# Minibinder swaps against a Lysobacter STAS/SEC14 domain-containing protein

The target is a STAS/SEC14 domain-containing protein from Lysobacter.

Target sequence: MSERPAYTLRFEPREQYLYAHVEGPEDTYEVSVAYWTEIEARCRADGVRRLLVVEELAGTAVPAEMADVVSALIAMGFRDMRIAYVDATEDAGLLVAAERRVTSAGLTGRVFRGEKEAERWLLADPVVVEPGQPAVAAACRAAEEATDGRCNSPVQALR

Starting binder: LDEQLLEAKLKLIKIFGREGWRKYLAEILRFLALANEVQQNPENPSIEKLEKMIEVLEILKEANKNNEKIKEEIEEIKEDVKEIIKEVKSQ

Predicted complex (target, then binder):
């Protein structure tokens, strides 16, 4: 039995990334660290470098618990991965704080409210693209940094 | 190897609940990190890192010596890691 009663974890290999969907009745750090531990094991087995996680747990994590979950992610060594995390129902301030903690630890991860934005960011990885086309993607990112709404968010100043 | 270490990690995550998790966060995170480092070389798993995992479990067991259930659960994980060491050495 691979899942606990507290959550259901499903994986969907996609052409350029692994999709993971988590749902369940509680959003505790014990549940979160457990499902991230299973996600890491699957990524290791499949040799995955791009991961899209959609979480649909009921309830809202306590801020201190979310920081502890991020510390566990750092210890697991997701260092060589690009991770998009989606939680459409979570408090925006909590998501931004979690993203800041992840990026401050040197991980490549961002939080989103929707899958489409998450996938777009996940596949827009021009810095590691071979020397054929890096200038176009890099120029777009630099222009977005200067003018677009995400760059204008006070909590996104880390970028 | 990967299944055995995954199960050991999940067992440890569940021992302490919310309050105990916070008290032993550093030890739990070190155990997870060591296990994942061992898994990075599955054809030549580091016995040294596996022994360090047991050392972390011994620290947790001593800190919880007055709780027989937690001690028993930690000892079960230690036995699982010792079995992994035995299997690695027999190769």
């Amino acid at each position: 039995m691979s899942e606990r009663p507290a959550y259901t974890l499903r994986f969907e290999p996609r052409e350029q990334y692994l999709y993971a969907h988590v749902e369940g009745p509680e959003d505790t750090y014990e549940v979160s660290v457990a499902y991230w531990t299973e996600i890491e094991a699957r990524c290791r087995a499949d040799g995955v470098r791009r991961l899209l996680v959609v979480e649909e747990l009921a309830g809202t994590a306590v801020p201190a618990e979310m920081a502890d979950v991020v510390s566990a992610l750092i210890a697991m060594g997701f260092r060589d991965m690009r991770i998009a995390y989606v939680d459409a129902t979570e408090d925006a301030g909590l998501l931004v704080a979690a993203e800041r903690r992840v990026t401050s630890a040197g991980l490549t991860g961002r939080v989103f409210r929707g899958e489409k934005e998450a996938e777009r960011w996940l596949l827009a990885d021009p810095v590691v693209v071979e020397p054929g086309q890096p200038a176009v993607a890099a120029a777009c990112r630099a222009a977005e940094e200067a003018t677009d709404g995400r760059c204008n968010s006070p909590v996104q100043a880390l970028r | 190897l990967d299944e055995q270490l995954l199960e050991a990690k999940l067992k440890l995550i569940k021992i302490f609940g919310r309050e105990g998790w916070r008290k032993y966060l550093a030890e739990i995170l070190r155990f997870l990190a060591l296990a994942n480092e061992v898994q990075q070389n599955p054809e030549n798993p580091s016995i040294e890192k596996l022994e360090k995992m047991i050392e972390v479990l011994e620290i947790l067991k001593e800190a919880n010596k007055n709780n027989e259930k937690i001690k028993e659960e930690i000892e079960e994980i230690k036995e699982d890691v010792k079995e992994i060491i035995k299997e690695v050495k027999s190769q």

All structures and effects on binding here are computational predictions, not measurements.

## p.Asp2Tyr + p.Lys14Gln

In binder helix 1, Asp2 grazes target Arg44, while Lys14 has no lasting partner. Predicted binding is essentially unchanged, so the start remains the running best. The binder shifts, with Tyr2 hydrogen-bonding to target Glu40 and Arg44 and Gln14 resting on target Arg4. Losses elsewhere, including binder Asn36's hydrogen bond to the target Met76 backbone, may offset these gains.

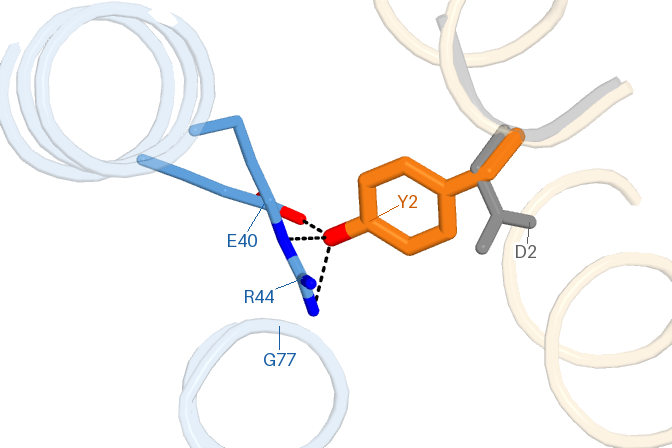
The p.Asp2Tyr swap near Glu40, Arg44 and Gly77 of the target (blue), with the old side chain gray and the new one orange. Throughout, dashed lines are the polar contacts of just the one model drawn; only those that persist from model to model count as bonds in the text.

## p.Leu6His

Binder Leu6, in helix 1, lies against target Thr37 and Ala41. With histidine there, the design underperforms in silico and is dropped. It cannot be placed reliably, perhaps because a polar ring matches this small, methyl-lined patch poorly.

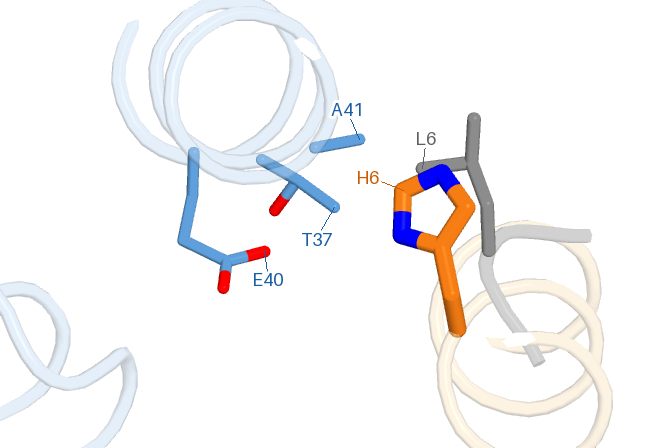
The p.Leu6His swap with target Thr37, Glu40 and Ala41.

## p.Leu6Lys + p.Arg22Phe

Lysine replaces binder Leu6 over target Thr37 and Ala41, and phenylalanine replaces Arg22 of helix 2, which skims target Tyr29 and Glu65. Predicted binding is weaker, and neither swap is kept. The pose is uncertain. Losing leucine's fit could be responsible, but the two effects cannot be separated.

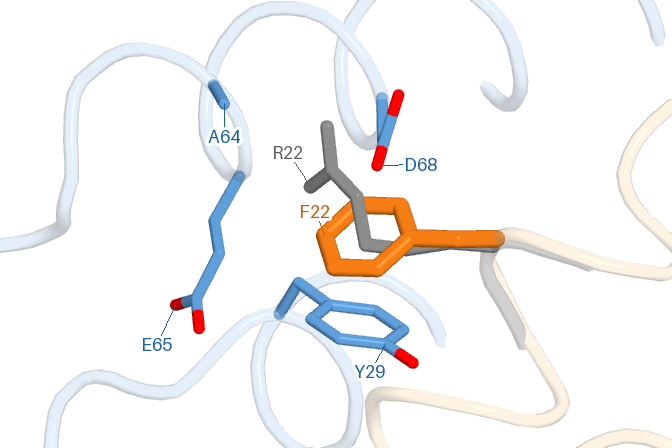
The p.Arg22Phe swap laid onto the earlier pose, near target Tyr29, Glu65 and Asp68.

## p.Leu25Lys

Leu25, in binder helix 2, only brushes target Asp68. The lysine design outperforms the start in silico and becomes the running best. Lys25 forms a salt bridge with that aspartate, so the gain probably comes from giving an acidic group a positive partner in place of a hydrocarbon.

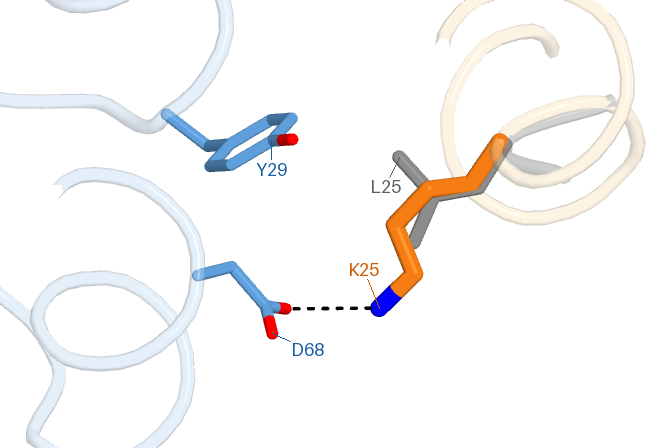
The p.Leu25Lys swap beside target Tyr29 and Asp68.

## p.Asp2Gly + p.Gln39Met

Both binder residues neighbour target Arg44: Asp2 of helix 1 touches it lightly, and Gln39 of helix 2 rests against it. Predicted binding is sharply reduced, and the pair is discarded. No dependable pose emerges. Removing polar groups near the arginine may hurt, as may glycine's tendency to fray a helix.

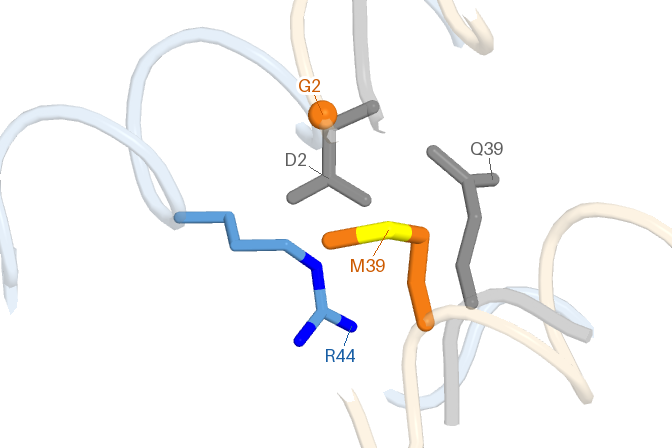
The p.Gln39Met and p.Asp2Gly swaps around target Arg44.

## p.Arg18Met + p.Leu29Phe

In the running best, binder Arg18 (helix 1) grazes target Thr28 and Glu30, and binder Leu29 (helix 2) holds no consistent contact. The design underperforms in silico and is set aside. Met18 meets target Thr28 and Glu65 and makes a backbone hydrogen bond to Glu30, while Phe29 reaches target Tyr29 and Ala72. These added contacts do not explain the decline, though losing a positive charge near glutamates might.

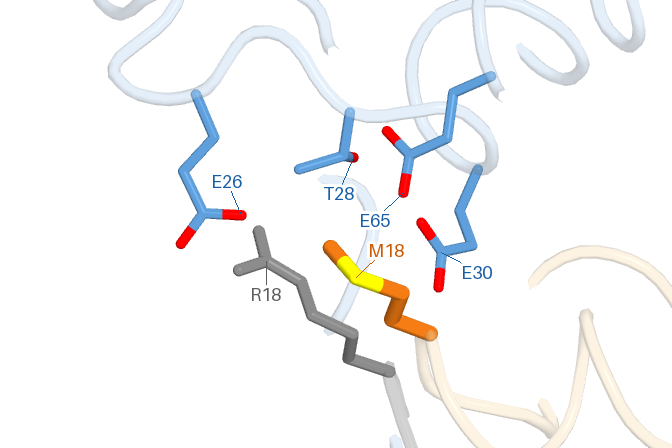
The p.Arg18Met swap among target Glu26, Thr28, Glu30 and Glu65.

## p.Lys14Glu + p.Asn36Phe

Binder Lys14 now leans on target Glu3, and Asn36 of binder helix 2 skims target Ala75 and Met76. Predicted binding is much weaker, so the running best stands. Glu14 lies against target Arg4 and Pro5, and Phe36 against target Met76 and Gly77. Charge reversal near target Glu3 is one possible cost; a ring unable to hydrogen-bond to the target backbone is another.

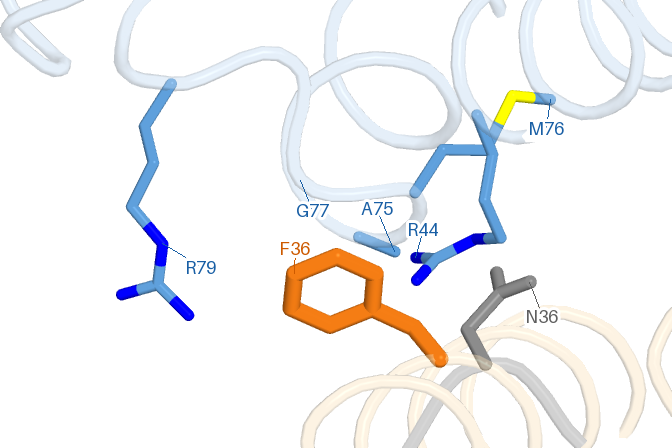
The p.Asn36Phe swap near target Ala75, Met76 and Gly77.

## p.Arg18Lys + p.Leu29Tyr + p.Leu32Gln

Binder Arg18 lightly touches target Thr28 and Glu30. On binder helix 2, Leu29 lacks a steady partner and Leu32 just reaches target Val33. This design underperforms badly in silico and is dropped. Its placement is unreliable. Polar groups on a hydrophobic helix face may be disruptive, but no single swap can be blamed.

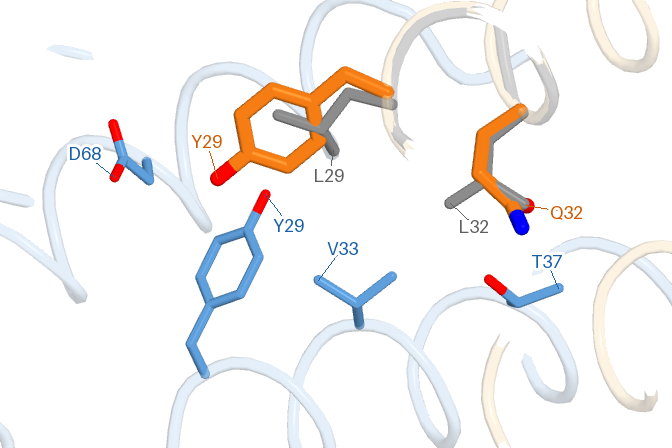
The p.Leu29Tyr and p.Leu32Gln swaps laid onto the earlier pose, with target Tyr29, Val33, Thr37 and Asp68.

## p.Leu6Ile

Binder Leu6, seated on target Thr37 and Ala41, becomes its isomer. Predicted binding is reduced, and leucine stays. Ile6 contacts target Ala41 and Arg44 in a shifted pose, where binder Asp2 gains a salt bridge to that arginine. Since isoleucine is also hydrophobic, its branching closer to the backbone likely spoils the fit.

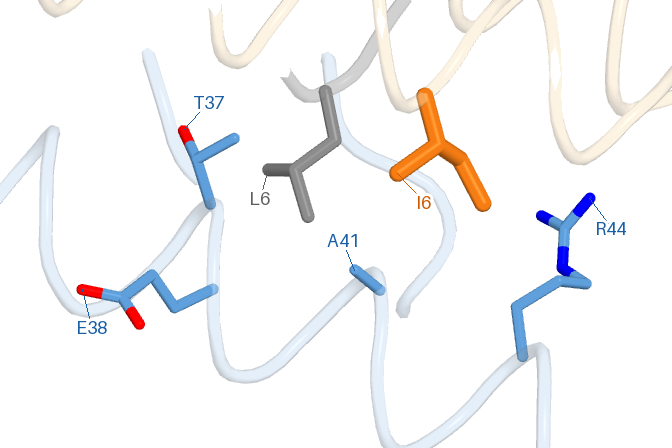
The p.Leu6Ile swap with target Thr37, Glu38, Ala41 and Arg44.

## p.Ala33Ser + p.Asn36His

On binder helix 2, Ala33 has no regular contact, and Asn36 brushes target Ala75 and Met76. Predicted binding is stronger, and both swaps join the running best. Ser33 settles on target Ala75. His36 lies against target Met76 and Gly77 and hydrogen-bonds to the Met76 backbone. A ring that both packs and hydrogen-bonds may suit this helix end, although serine could share the credit.

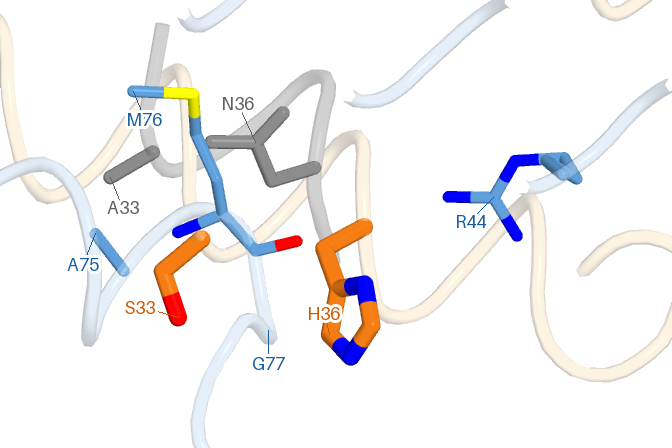
The p.Asn36His and p.Ala33Ser swaps near target Arg44, Ala75, Met76 and Gly77.

## p.Gly17Lys + p.Ile59Lys

Gly17 of binder helix 1 grazes target Glu30, while Ile59 of helix 3 has no stable target contact. The design outperforms the running best in silico and replaces it. Neither lysine adds a firm contact, leaving the gain unexplained. Longer-range attraction to acidic target residues is a possibility.

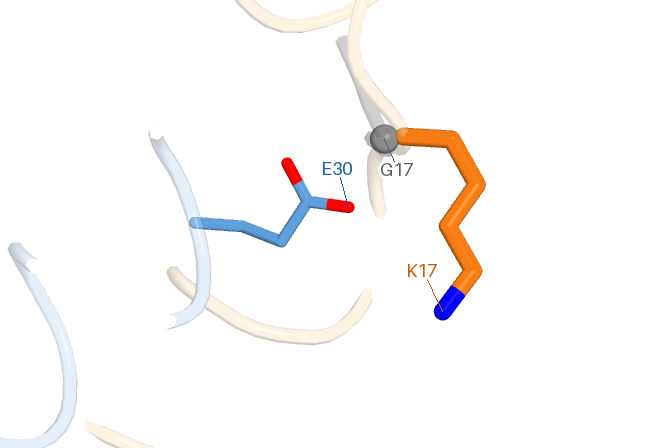
The p.Gly17Lys swap beside target Glu30.

## p.Lys9Phe + p.Arg18Asp

In binder helix 1, Lys9 rests on target Thr37 and forms a salt bridge with Glu40, while binder Arg18 now pairs with target Glu65. Predicted binding is far weaker, and both swaps are rejected. No trustworthy pose results. Neither replacement can keep its salt bridge, and aspartate may repel the nearby glutamates.

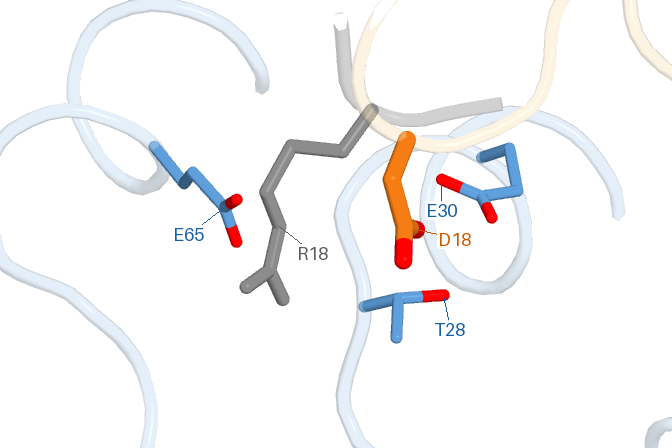
The p.Arg18Asp swap laid onto the earlier pose, with target Thr28, Glu30 and Glu65.

## p.Lys14Ala + p.Ala26Pro

At this stage, neither binder Lys14 (helix 1) nor Ala26 (helix 2) steadily touches the target. Predicted binding is improved, and both swaps carry forward. Ala14 tucks against target Arg4, while Pro26 gains no partner. Binder Lys17 hydrogen-bonds to the target Glu3 backbone, and the binder Arg18 backbone to target Glu30. A small, neutral residue at 14 may let the target's N-terminal stretch approach, though proline may also contribute.

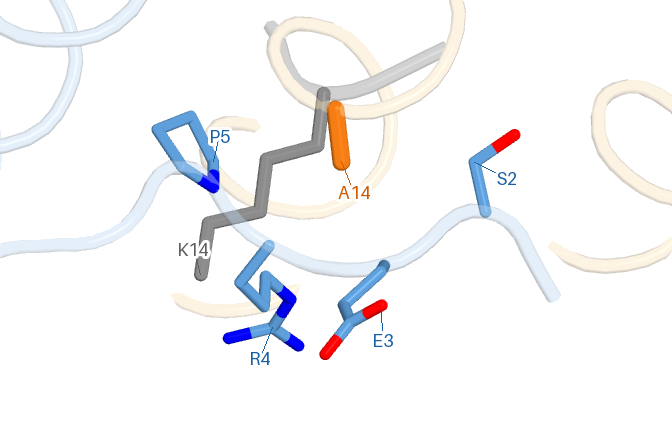
The p.Lys14Ala swap near target Ser2, Glu3, Arg4 and Pro5.

## p.Leu6Phe

Binder Leu6, still against target Thr37 and Ala41, becomes aromatic. In silico, the design underperforms by a wide margin and is discarded. Its position on the target is unresolved. Together with the other swaps here, this suggests that the patch selects for leucine's size and shape.

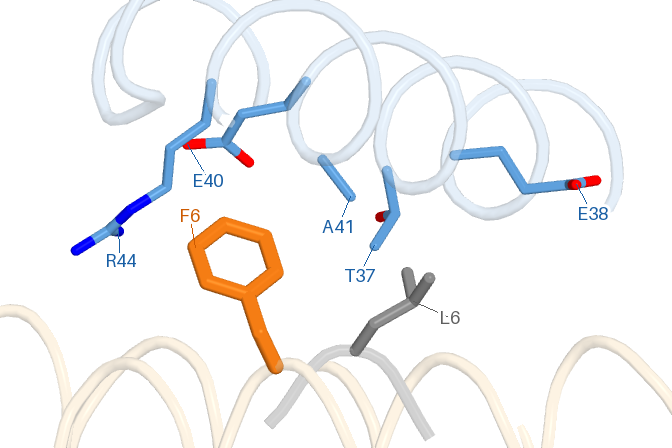
The p.Leu6Phe swap with target Thr37, Ala41 and Arg44.

## p.Ile15Tyr + p.Glu76Leu

Binder Ile15 (helix 1) skims target Ser2, and binder Glu76 (helix 4) contacts target Met1. Predicted binding is greatly reduced, so neither swap stays. Tyr15 lies against target Ser2, but Leu76 loses the Met1 contact, and binder Lys17 loses its hydrogen bond to target Glu3. The pair may disturb the fit around the target's N-terminus, although the contacts hardly explain so large a drop.

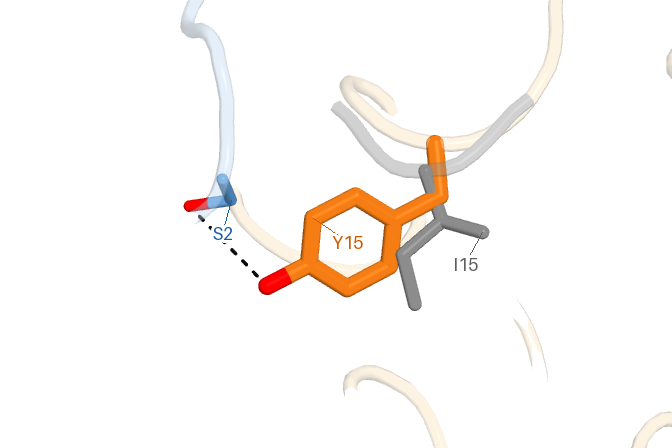
The p.Ile15Tyr swap beside target Ser2.

## p.Glu19Ile + p.Glu55Lys + p.Ser90Lys

Binder Glu19, Glu55 and Ser90, in helices 1, 3 and 4 respectively, have no lasting target contacts. The design outperforms the running best in silico and succeeds it. The new residues also lack partners, but binder Phe16 now nestles against target Tyr29, Glu30 and Val33, while the hydrogen bonds from binder Lys17 and Arg18 disappear. The benefit seems indirect, perhaps from adjusted packing or a more positive net charge.

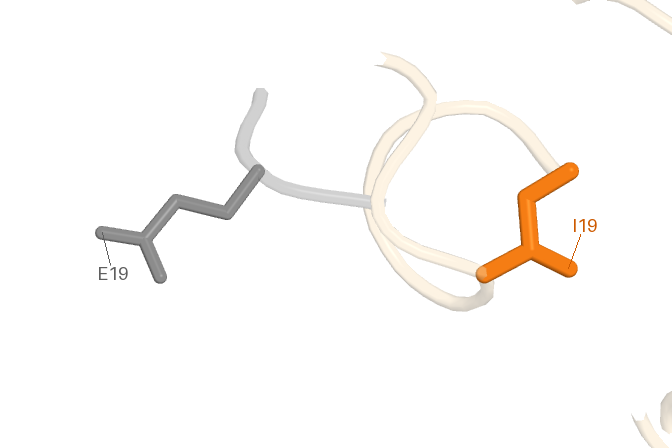
The p.Glu19Ile swap, with no target residue near enough to draw.

## The resulting design

The last design is the best overall, with a confidently modelled interface and far stronger predicted binding than the start. It carries p.Lys14Ala + p.Gly17Lys + p.Glu19Ile + p.Leu25Lys + p.Ala26Pro + p.Ala33Ser + p.Asn36His + p.Glu55Lys + p.Ile59Lys + p.Ser90Lys.

Final binder: LDEQLLEAKLKLIAIFKRIGWRKYKPEILRFLSLAHEVQQNPENPSIEKLEKMIKVLEKLKEANKNNEKIKEEIEEIKEDVKEIIKEVKKQ

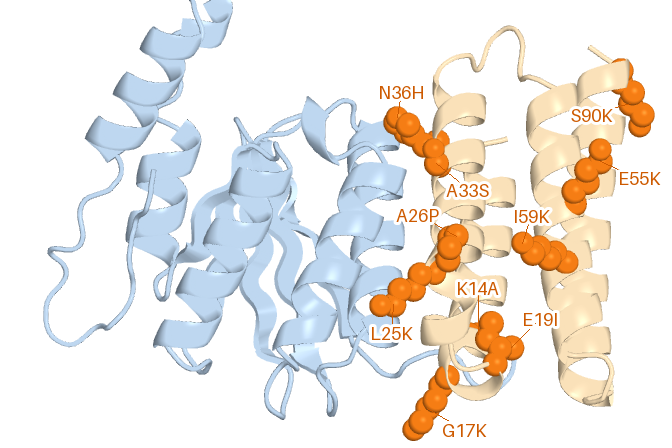
The final complex, with the target pale blue, the binder pale orange and side chains that differ from the start as orange spheres.

## What the target wants from a binder

The predictions favor hydrophobic packing from binder helices 1 and 2. Leu6, Leu10 and Ile13 cover the target helix from Glu30 to Ala41, Phe16 and Trp21 meet target Tyr29, and Leu29 and Leu32 meet target Ala72. Leucine beats every alternative tried at binder position 6.

Around this core, they favor complementary charges: binder Lys9, Arg18, Arg22 and Lys25 pair with target Glu40, Glu3, Glu65 and Asp68, respectively, and binder Glu7 with target Arg4. Only Lys25's benefit is isolated. Small residues at binder positions 14 and 33 and histidine at 36 are favored within combined swaps.

The predictions argue against reshaping binder Leu6. Less certainly, since those swaps come in groups, they also disfavor removing positive charge at binder positions 9 and 18, placing aromatics at 29, or making 36 and 39 nonpolar.